Student: A tryptophan, in a loop with an arginine and a serine, marks the site on this bacteriophage protein where an antibody Fv is modelled.

The target: MRIITRKKPAFMELFQTGVLIRIAAVKTEDGGWRLFGVWRDKDIAVFVEAARGGIREWSGLDYLAGFVASCGISLWEVHNKTERQGPV

The starting Fv: VH: EVTLKESGPALVKPTQTLTLTCTFSGFSLSTSNVGVGWIRQPPGKALEWLANIGSQDNKVYNPSLKNRLTISKDTSKNQVVLTMTNMDPVDTATYYCARVWNGALSVWGQGTMVTVSS VL: DIQMTQSPSSLSASVGDRVTITCLASEDIDDELAWYQQKPGKAPKLLIYAADTLESGVPSRFSGSGSGTDYTLTISSLQPEDFATYYCQQSYYVPLTFGGGTKVEIK

This is the structural model for those sequences.
């Protein structure tokens, strides 16, 4: 799956026009959170980008929920599992 | 030219439901990436955001008031309606509607003063 | 909720002065900050959005700056018509929240 990033205004537009499906939060190694949507009929995940560049991360789900609500997103998934089991 | 105008009662009794209508022109909620929001301001106090509604009927409420607020739109009339239940004298304020654009309230109506008293 | 702390709460300045108003957010709001001007008895007017983008028709003496949690509105040369209350507002998180306002008085 190809990964791209979009800043909030563009991410919202993709969602609001029906381009993004399956809005989901994933936990990072540091215990933070990232948010992405899957581009309908494409093998592309779109992550929310910070204004300064790079993938935006949130320190807690309560803040992320406030952000998600500010985008008008009412249905989203939370993948809150970060396991210590990796190849390295 | 984008304009918005609030309409509704100037006086409401405690416990009654307030219904406010925002009538706008110069943009559409059916075809544009914009929204309409409601904001209030008690006399001499700061602004308080109430709710937004967008073109995809996506609704967002201030969580502190969500049990009292309902926002809806009528795209054929270019109108947005806000209802607020169980009005109390502390809800006395000027109520504004505004166009939401780029995360900001880009154009405001003139506001309507609502007084809640017996 | 995101607290927006404006300072100062009021100020007096002379025509021609440089005026600086600050807005501090309790969390990183990622440049989603707007500034509004409100004159007595009138609706607020958008001056700046996205922290630093000047709204069309707003005089160039107004500017915005900052990032993360710290944001600033600057009036480079205060004019008599700039007597007003100024509000910042974040839209990165629900609920959308405003600062408490800064009243600017012209001497």
């Amino acid at each position: 799956m190809r990964i791209i990033t979009r800043k909030k205004p563009a991410f919202m537009e993709l969602f609001q026009t029906g381009v993004l499906i399956r809005i989901a939060a994933v936990k990072t190694e540091d215990g933070g959170w990232r948010l992405f949507g899957v581009w309908r009929d494409k093998d592309i995940a779109v992550f929310v980008e910070a204004a300064r560049g790079g993938i935006r991360e949130w320190s807690g789900l309560d803040y992320l929920a406030g952000f998600v609500a500010s985008c008008g997103i009412s249905l989203w998934e939370v993948h809150n599992k970060t396991e210590r089991q990796g190849p390295v | 030219e984008v304009t918005l105008k609030e309409s509704g009662p100037a006086l409401v009794k405690p416990t009654q439901t307030l219904t406010l209508t925002c009538t706008f022109s110069g943009f559409s909620l059916s075809t544009s990436n914009v929204g309409v929001g409601w904001i209030r301001q008690p006399p001499g106090k700061a602004l308080e955001w109430l709710a937004n509604i967008g073109s995809q009927d996506n609704k967002v409420y201030n969580p502190s008031l969500k049990n009292r607020l309902t926002i809806s739109k009528d795209t054929s009339k270019n109108q947005v309606v806000l209802t607020m239940t169980n009005m109390d004298p502390v809800d006395t304020a000027t109520y504004y509607c505004a166009r939401v654009w780029n995360g900001a309230l880009s154009v405001w109506g003139q506001g309507t003063m609502v007084t809640v008293s017996s | 909720d995101i607290q927006m702390t404006q300072s100062p709460s009021s100020l007096s300045a002379s025509v021609g002065d440089r005026v600086t108003i600050t807005c501090l957010a309790s969390e990183d709001i990622d440049d989603e900050l707007a500034w509004y001007q409100q004159k007595p008895g009138k609706a607020p007017k958008l001056l700046i959005y996205a922290a630093d983008t000047l709204e069309s028709g707003v005089p160039s003496r107004f500017s915005g700056s900052g990032s993360g949690t710290d944001y600033t509105l600057t009036i480079s040369s205060l004019q008599p018509e700039d007597f007003a209350t100024y509000y910042c507002q974040q839209s990165y998180y629900v609920p959308l929240t405003f600062g408490g306002g800064t009243k600017v008085e012209i001497k």

HC and LC denote the antibody's heavy and light chains, each numbered sequentially. How certain are the answers?

Tutor: Every structure and outcome here is a computed prediction, plausible but unverified by measurement.

Student: HC Gln56, in CDR-H2, touches target Gln16 and hydrogen-bonds to its backbone. Is the glutamine 56 to arginine mutant a stronger binder?

Tutor: No, it is predicted to bind about as well. Arginine makes the same contacts, and the starting design remains the current lead.

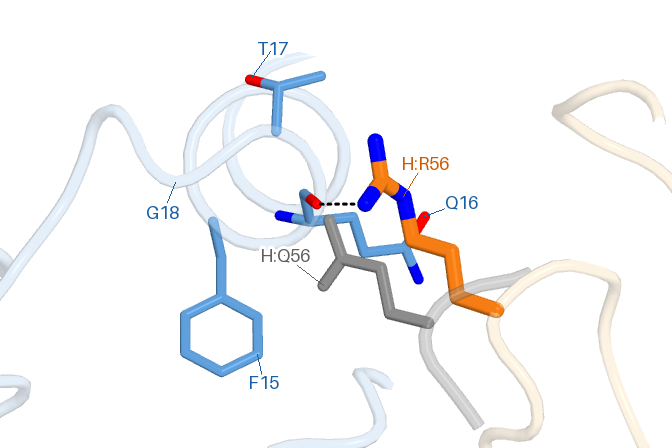
HC glutamine 56 to arginine near target Gln16, with the old side chain gray, the new orange and target residues blue. The close-ups each come from a single predicted structure, whose polar contacts are dashed; only those that persist from model to model count as bonds in the text.

Student: LC Ser91, in CDR-L3, hydrogen-bonds through its backbone to target Lys8. Characterise the effect of serine 91 to alanine.

Tutor: Neutral: predicted binding is unaltered. The backbone bond needs no hydroxyl and survives. Serine stays.

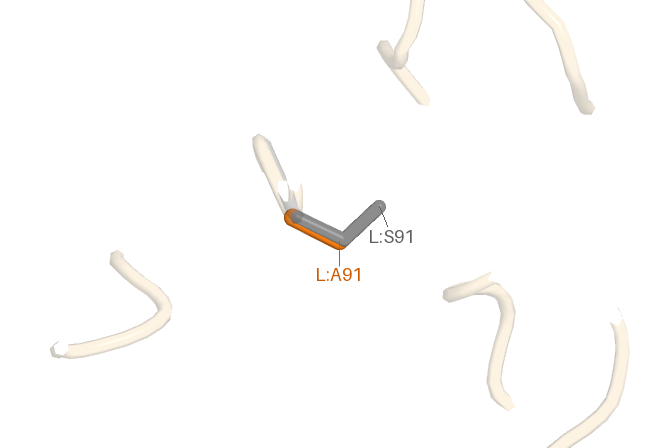
LC serine 91 to alanine, with no target residue close enough to show.

Student: LC Asp30, in CDR-L1, rests against target Ala50 and Ala51, hydrogen-bonding to the latter's backbone. Does binding get worse or better with aspartate 30 to tyrosine?

Tutor: Much worse, most likely. No reliable binding arrangement emerges. Perhaps this loop suits a short hydrogen-bond acceptor better than a bulky ring.

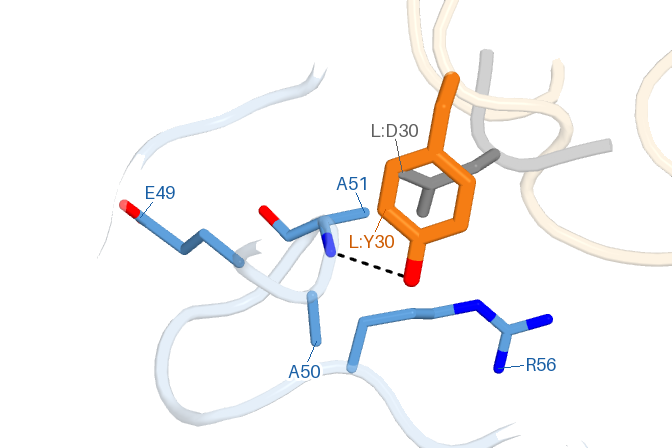
LC aspartate 30 to tyrosine near target Ala50 and Ala51.

Student: Nearby, the LC Asp28 backbone hydrogen-bonds to target Arg56. Does LC aspartate 28 to arginine, with aspartate 30 to serine, make a stronger binder?

Tutor: No, it is predicted to be far weaker, and its placement is uncertain. Trading negative charge for positive near target Arg52 and Arg56 may hurt, but neither mutation can be singled out.

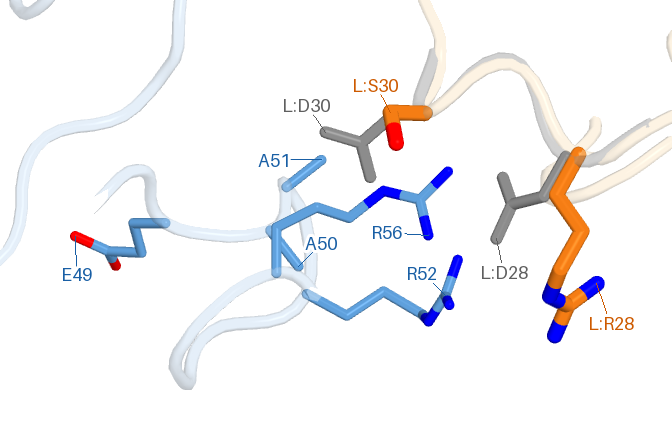
LC aspartate 28 to arginine and aspartate 30 to serine, overlaid on the earlier pose near target Ala51, Arg52 and Arg56.

Student: LC Tyr93 hydrogen-bonds to target Arg56 and Trp58 and nestles against Trp58, Tyr63, Gly66 and Phe67. Characterise tyrosine 93 to histidine, together with LC serine 91 to aspartate.

Tutor: Very unfavourable: predicted binding suffers badly, with no dependable pose. A smaller ring may fill the aromatic patch poorly, or the added charge may interfere.

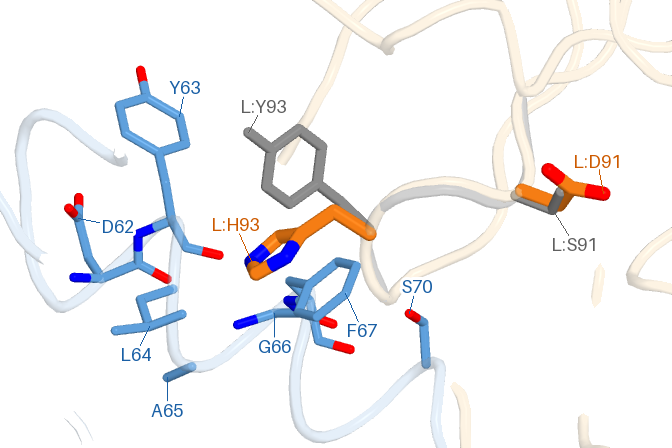
LC serine 91 to aspartate and tyrosine 93 to histidine, overlaid on the earlier pose near target Tyr63, Gly66 and Phe67.

Student: HC Asn58, in CDR-H2, only grazes target Gln16 and Gly72. Is binding worse or better with asparagine 58 to isoleucine?

Tutor: Much better, the prediction says. Isoleucine settles against both, although HC Gln56 loses its packing with target Gln16. A branched, nonpolar side chain probably covers this surface more snugly. This mutant becomes the current lead.

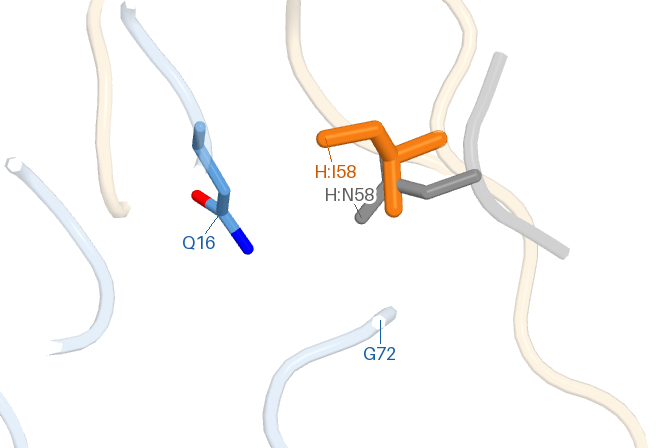
HC asparagine 58 to isoleucine near target Gln16 and Gly72.

Student: LC Tyr92 contacts target Lys8, Arg56, Trp58 and Phe67, hydrogen-bonding to Arg56 and, through its backbone, Ser70. Is the tyrosine 92 to methionine mutant a stronger binder?

Tutor: No, it is expected to be weaker. Methionine keeps much of the packing but loses the Lys8 contact and Arg56 hydrogen bond. LC Asp28 gains a salt bridge to target Arg56, while LC Glu32 loses its bridge to Lys8. Tyrosine may help organise this cluster.

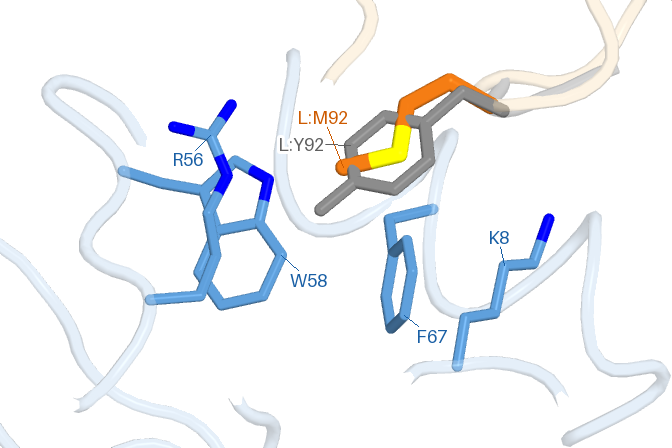
LC tyrosine 92 to methionine near target Lys8, Arg56, Trp58 and Phe67.

Student: LC Glu27, in CDR-L1, touches and hydrogen-bonds to target Tyr63. Characterise glutamate 27 to tyrosine.

Tutor: Favourable: predicted binding improves. Tyrosine lies against target Tyr63 and Ser59, hydrogen-bonding to the serine's side chain and backbone, and LC Asp28 gains a salt bridge to target Arg56. Spanning helix and loop probably helps. LC Tyr27 joins HC Ile58 in the current lead.

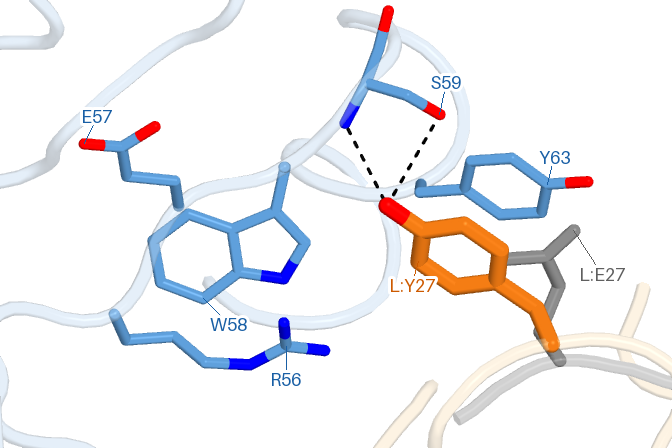
LC glutamate 27 to tyrosine near target Ser59 and Tyr63.

Student: Given those contacts with Ser59 and Tyr63, does binding get worse or better with LC tyrosine 27 to leucine?

Tutor: Far worse, most likely. Leucine still touches target Tyr63 but loses Ser59, and the LC Asp28 salt bridge disappears. Hydrophobic contact alone apparently cannot replace tyrosine's reach and hydroxyl.

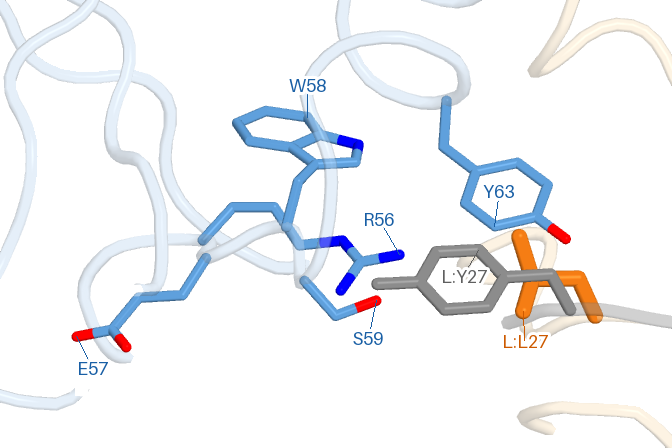
LC tyrosine 27 to leucine near target Ser59 and Tyr63.

Student: LC Tyr27 and Tyr93 both lean on target Tyr63. Does tyrosine 27 to histidine, with tyrosine 93 to isoleucine, make a stronger binder?

Tutor: No, a far weaker one in the model. Both replacements touch Tyr63, but position 27 loses target Ser59, and position 93 loses Arg56 and Trp58. The missing hydrogen bonds plausibly matter, though each mutation's share is unknown.

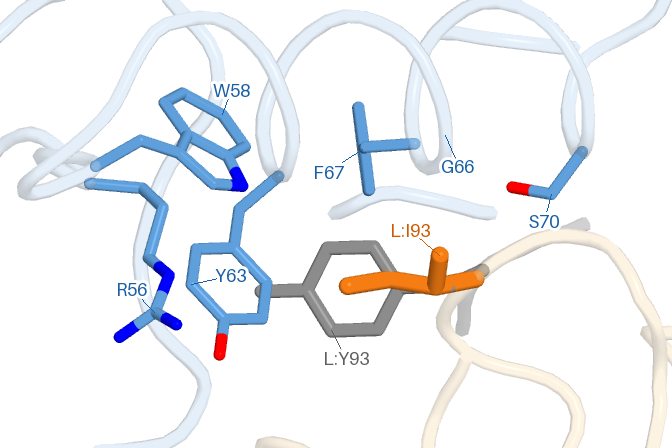
LC tyrosine 93 to isoleucine near target Arg56, Trp58 and Tyr63.

Student: LC Glu32 lies against target Lys8 in a salt bridge, while LC Tyr93 occupies the aromatic patch. Characterise glutamate 32 to aspartate with tyrosine 93 to serine.

Tutor: Unfavourable: predicted binding suffers. Aspartate keeps the bridge without the packing, and serine touches only target Gly66. Both shorter side chains may leave gaps.

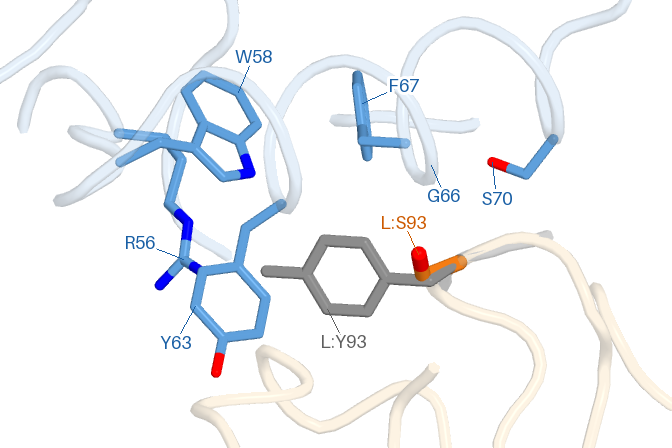
LC tyrosine 93 to serine near target Trp58, Gly66 and Phe67.

Student: HC Asn33, in CDR-H1, hydrogen-bonds to target Glu13. Is binding worse or better with asparagine 33 to lysine?

Tutor: Most likely neither. Lysine meets Glu13 in a salt bridge, but the cost of stripping water from both charges may cancel the gain. Asparagine stays.

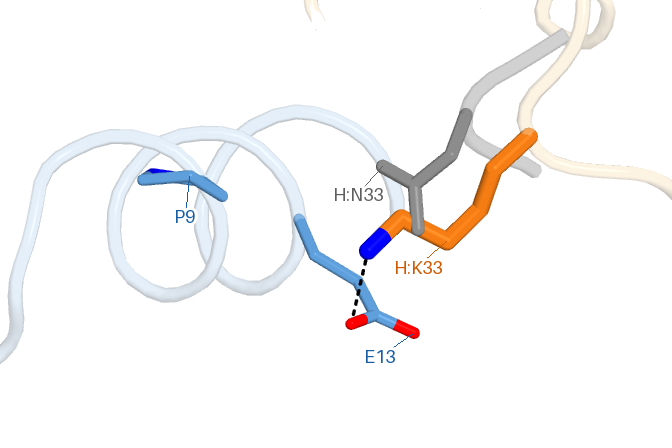
HC asparagine 33 to lysine near target Pro9 and Glu13.

Student: LC Tyr27 holds target Ser59, and LC Tyr92 sits against target Lys8, Trp58 and Phe67. Does tyrosine 27 to glutamate, with tyrosine 92 to aspartate, make a stronger binder?

Tutor: No, it is predicted to be weaker. Aspartate forms salt bridges to target Lys8 and Arg56, but LC Glu32 and Asp28 lose theirs. The Ser59 bonds and position 92's aromatic packing also go, so the pair seems to sacrifice contact while merely exchanging charge partners.

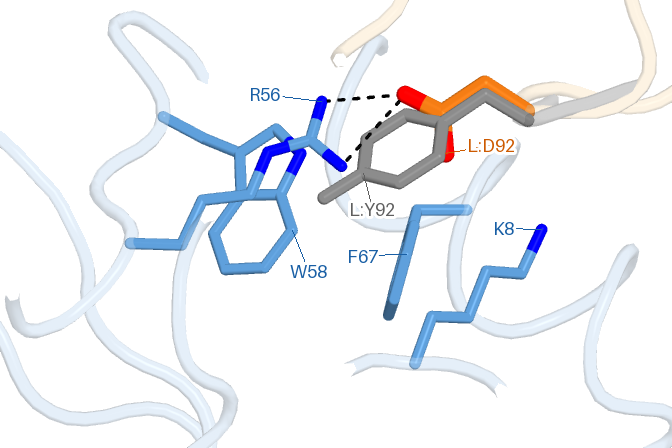
LC tyrosine 92 to aspartate near target Lys8, Arg56, Trp58 and Phe67.

Student: LC Tyr93 hydrogen-bonds to target Arg56 and Trp58 from within the aromatic patch. Is binding worse or better with tyrosine 93 to arginine alone?

Tutor: Much worse, most likely. There is no trustworthy pose to inspect, but losing the ring and placing positive charge near Arg56 are plausible causes.

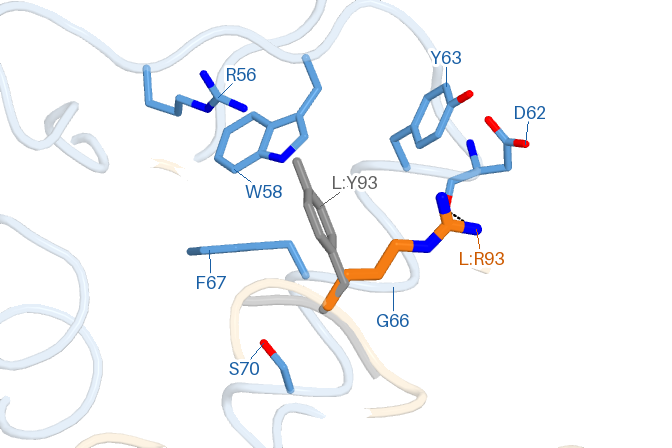
LC tyrosine 93 to arginine near target Arg56, Trp58, Tyr63 and Phe67.

Student: HC Ser55, in CDR-H2, and HC Gly103, in CDR-H3, make no lasting target contact. Characterise serine 55 to isoleucine with glycine 103 to leucine.

Tutor: Favourable: predicted binding improves. Isoleucine reaches target Gln16, and leucine covers Pro9 and Met12. HC Ser32 also meets target Glu13, and HC Asn33 gains hydrogen bonds to target Pro9 and Gln16. Fuller coverage of this helical stretch probably helps, though the credit cannot be divided. Both mutations enter the current lead.

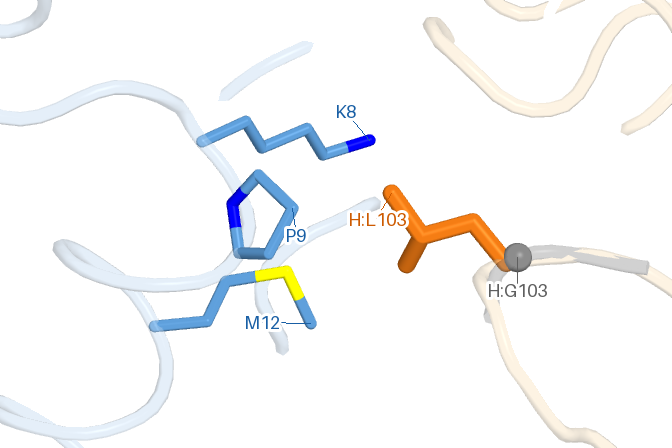
HC glycine 103 to leucine near target Lys8, Pro9 and Met12.

Student: Which design is best overall?

Tutor: The one combining HC Ile55, Ile58 and Leu103 with LC Tyr27, predicted to bind far better than the start.

Its sequence: VH: EVTLKESGPALVKPTQTLTLTCTFSGFSLSTSNVGVGWIRQPPGKALEWLANIGIQDIKVYNPSLKNRLTISKDTSKNQVVLTMTNMDPVDTATYYCARVWNLALSVWGQGTMVTVSS VL: DIQMTQSPSSLSASVGDRVTITCLASYDIDDELAWYQQKPGKAPKLLIYAADTLESGVPSRFSGSGSGTDYTLTISSLQPEDFATYYCQQSYYVPLTFGGGTKVEIK

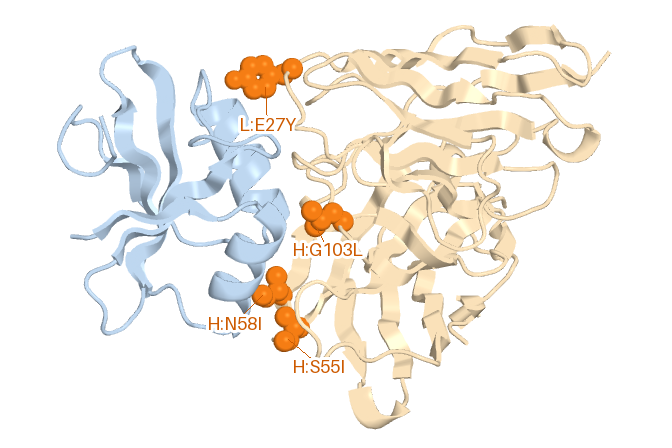
The final complex, with the target pale blue, the binder pale orange and side chains differing from the start as orange spheres.

Student: What does this target want from a binder?

Tutor: The predictions favour tyrosines at LC 92 and 93, offering rings and hydrogen bonds around target Arg56, Trp58 and Phe67, and another at LC 27, spanning Ser59 and Tyr63. They favour keeping LC Asp28 and Glu32 opposite target Arg56 and Lys8, and compact LC Asp30 beside Ala51. Branched nonpolar side chains suit HC 58, against target Gln16 and Gly72, and HC 55 and 103 taken together, against Gln16, Pro9 and Met12.

They disfavour replacing those tyrosines, putting a bulky ring at LC 30, or pairing LC Arg28 with Ser30. Positive charge at HC 33 or 56 brings no predicted gain, even when a salt bridge forms.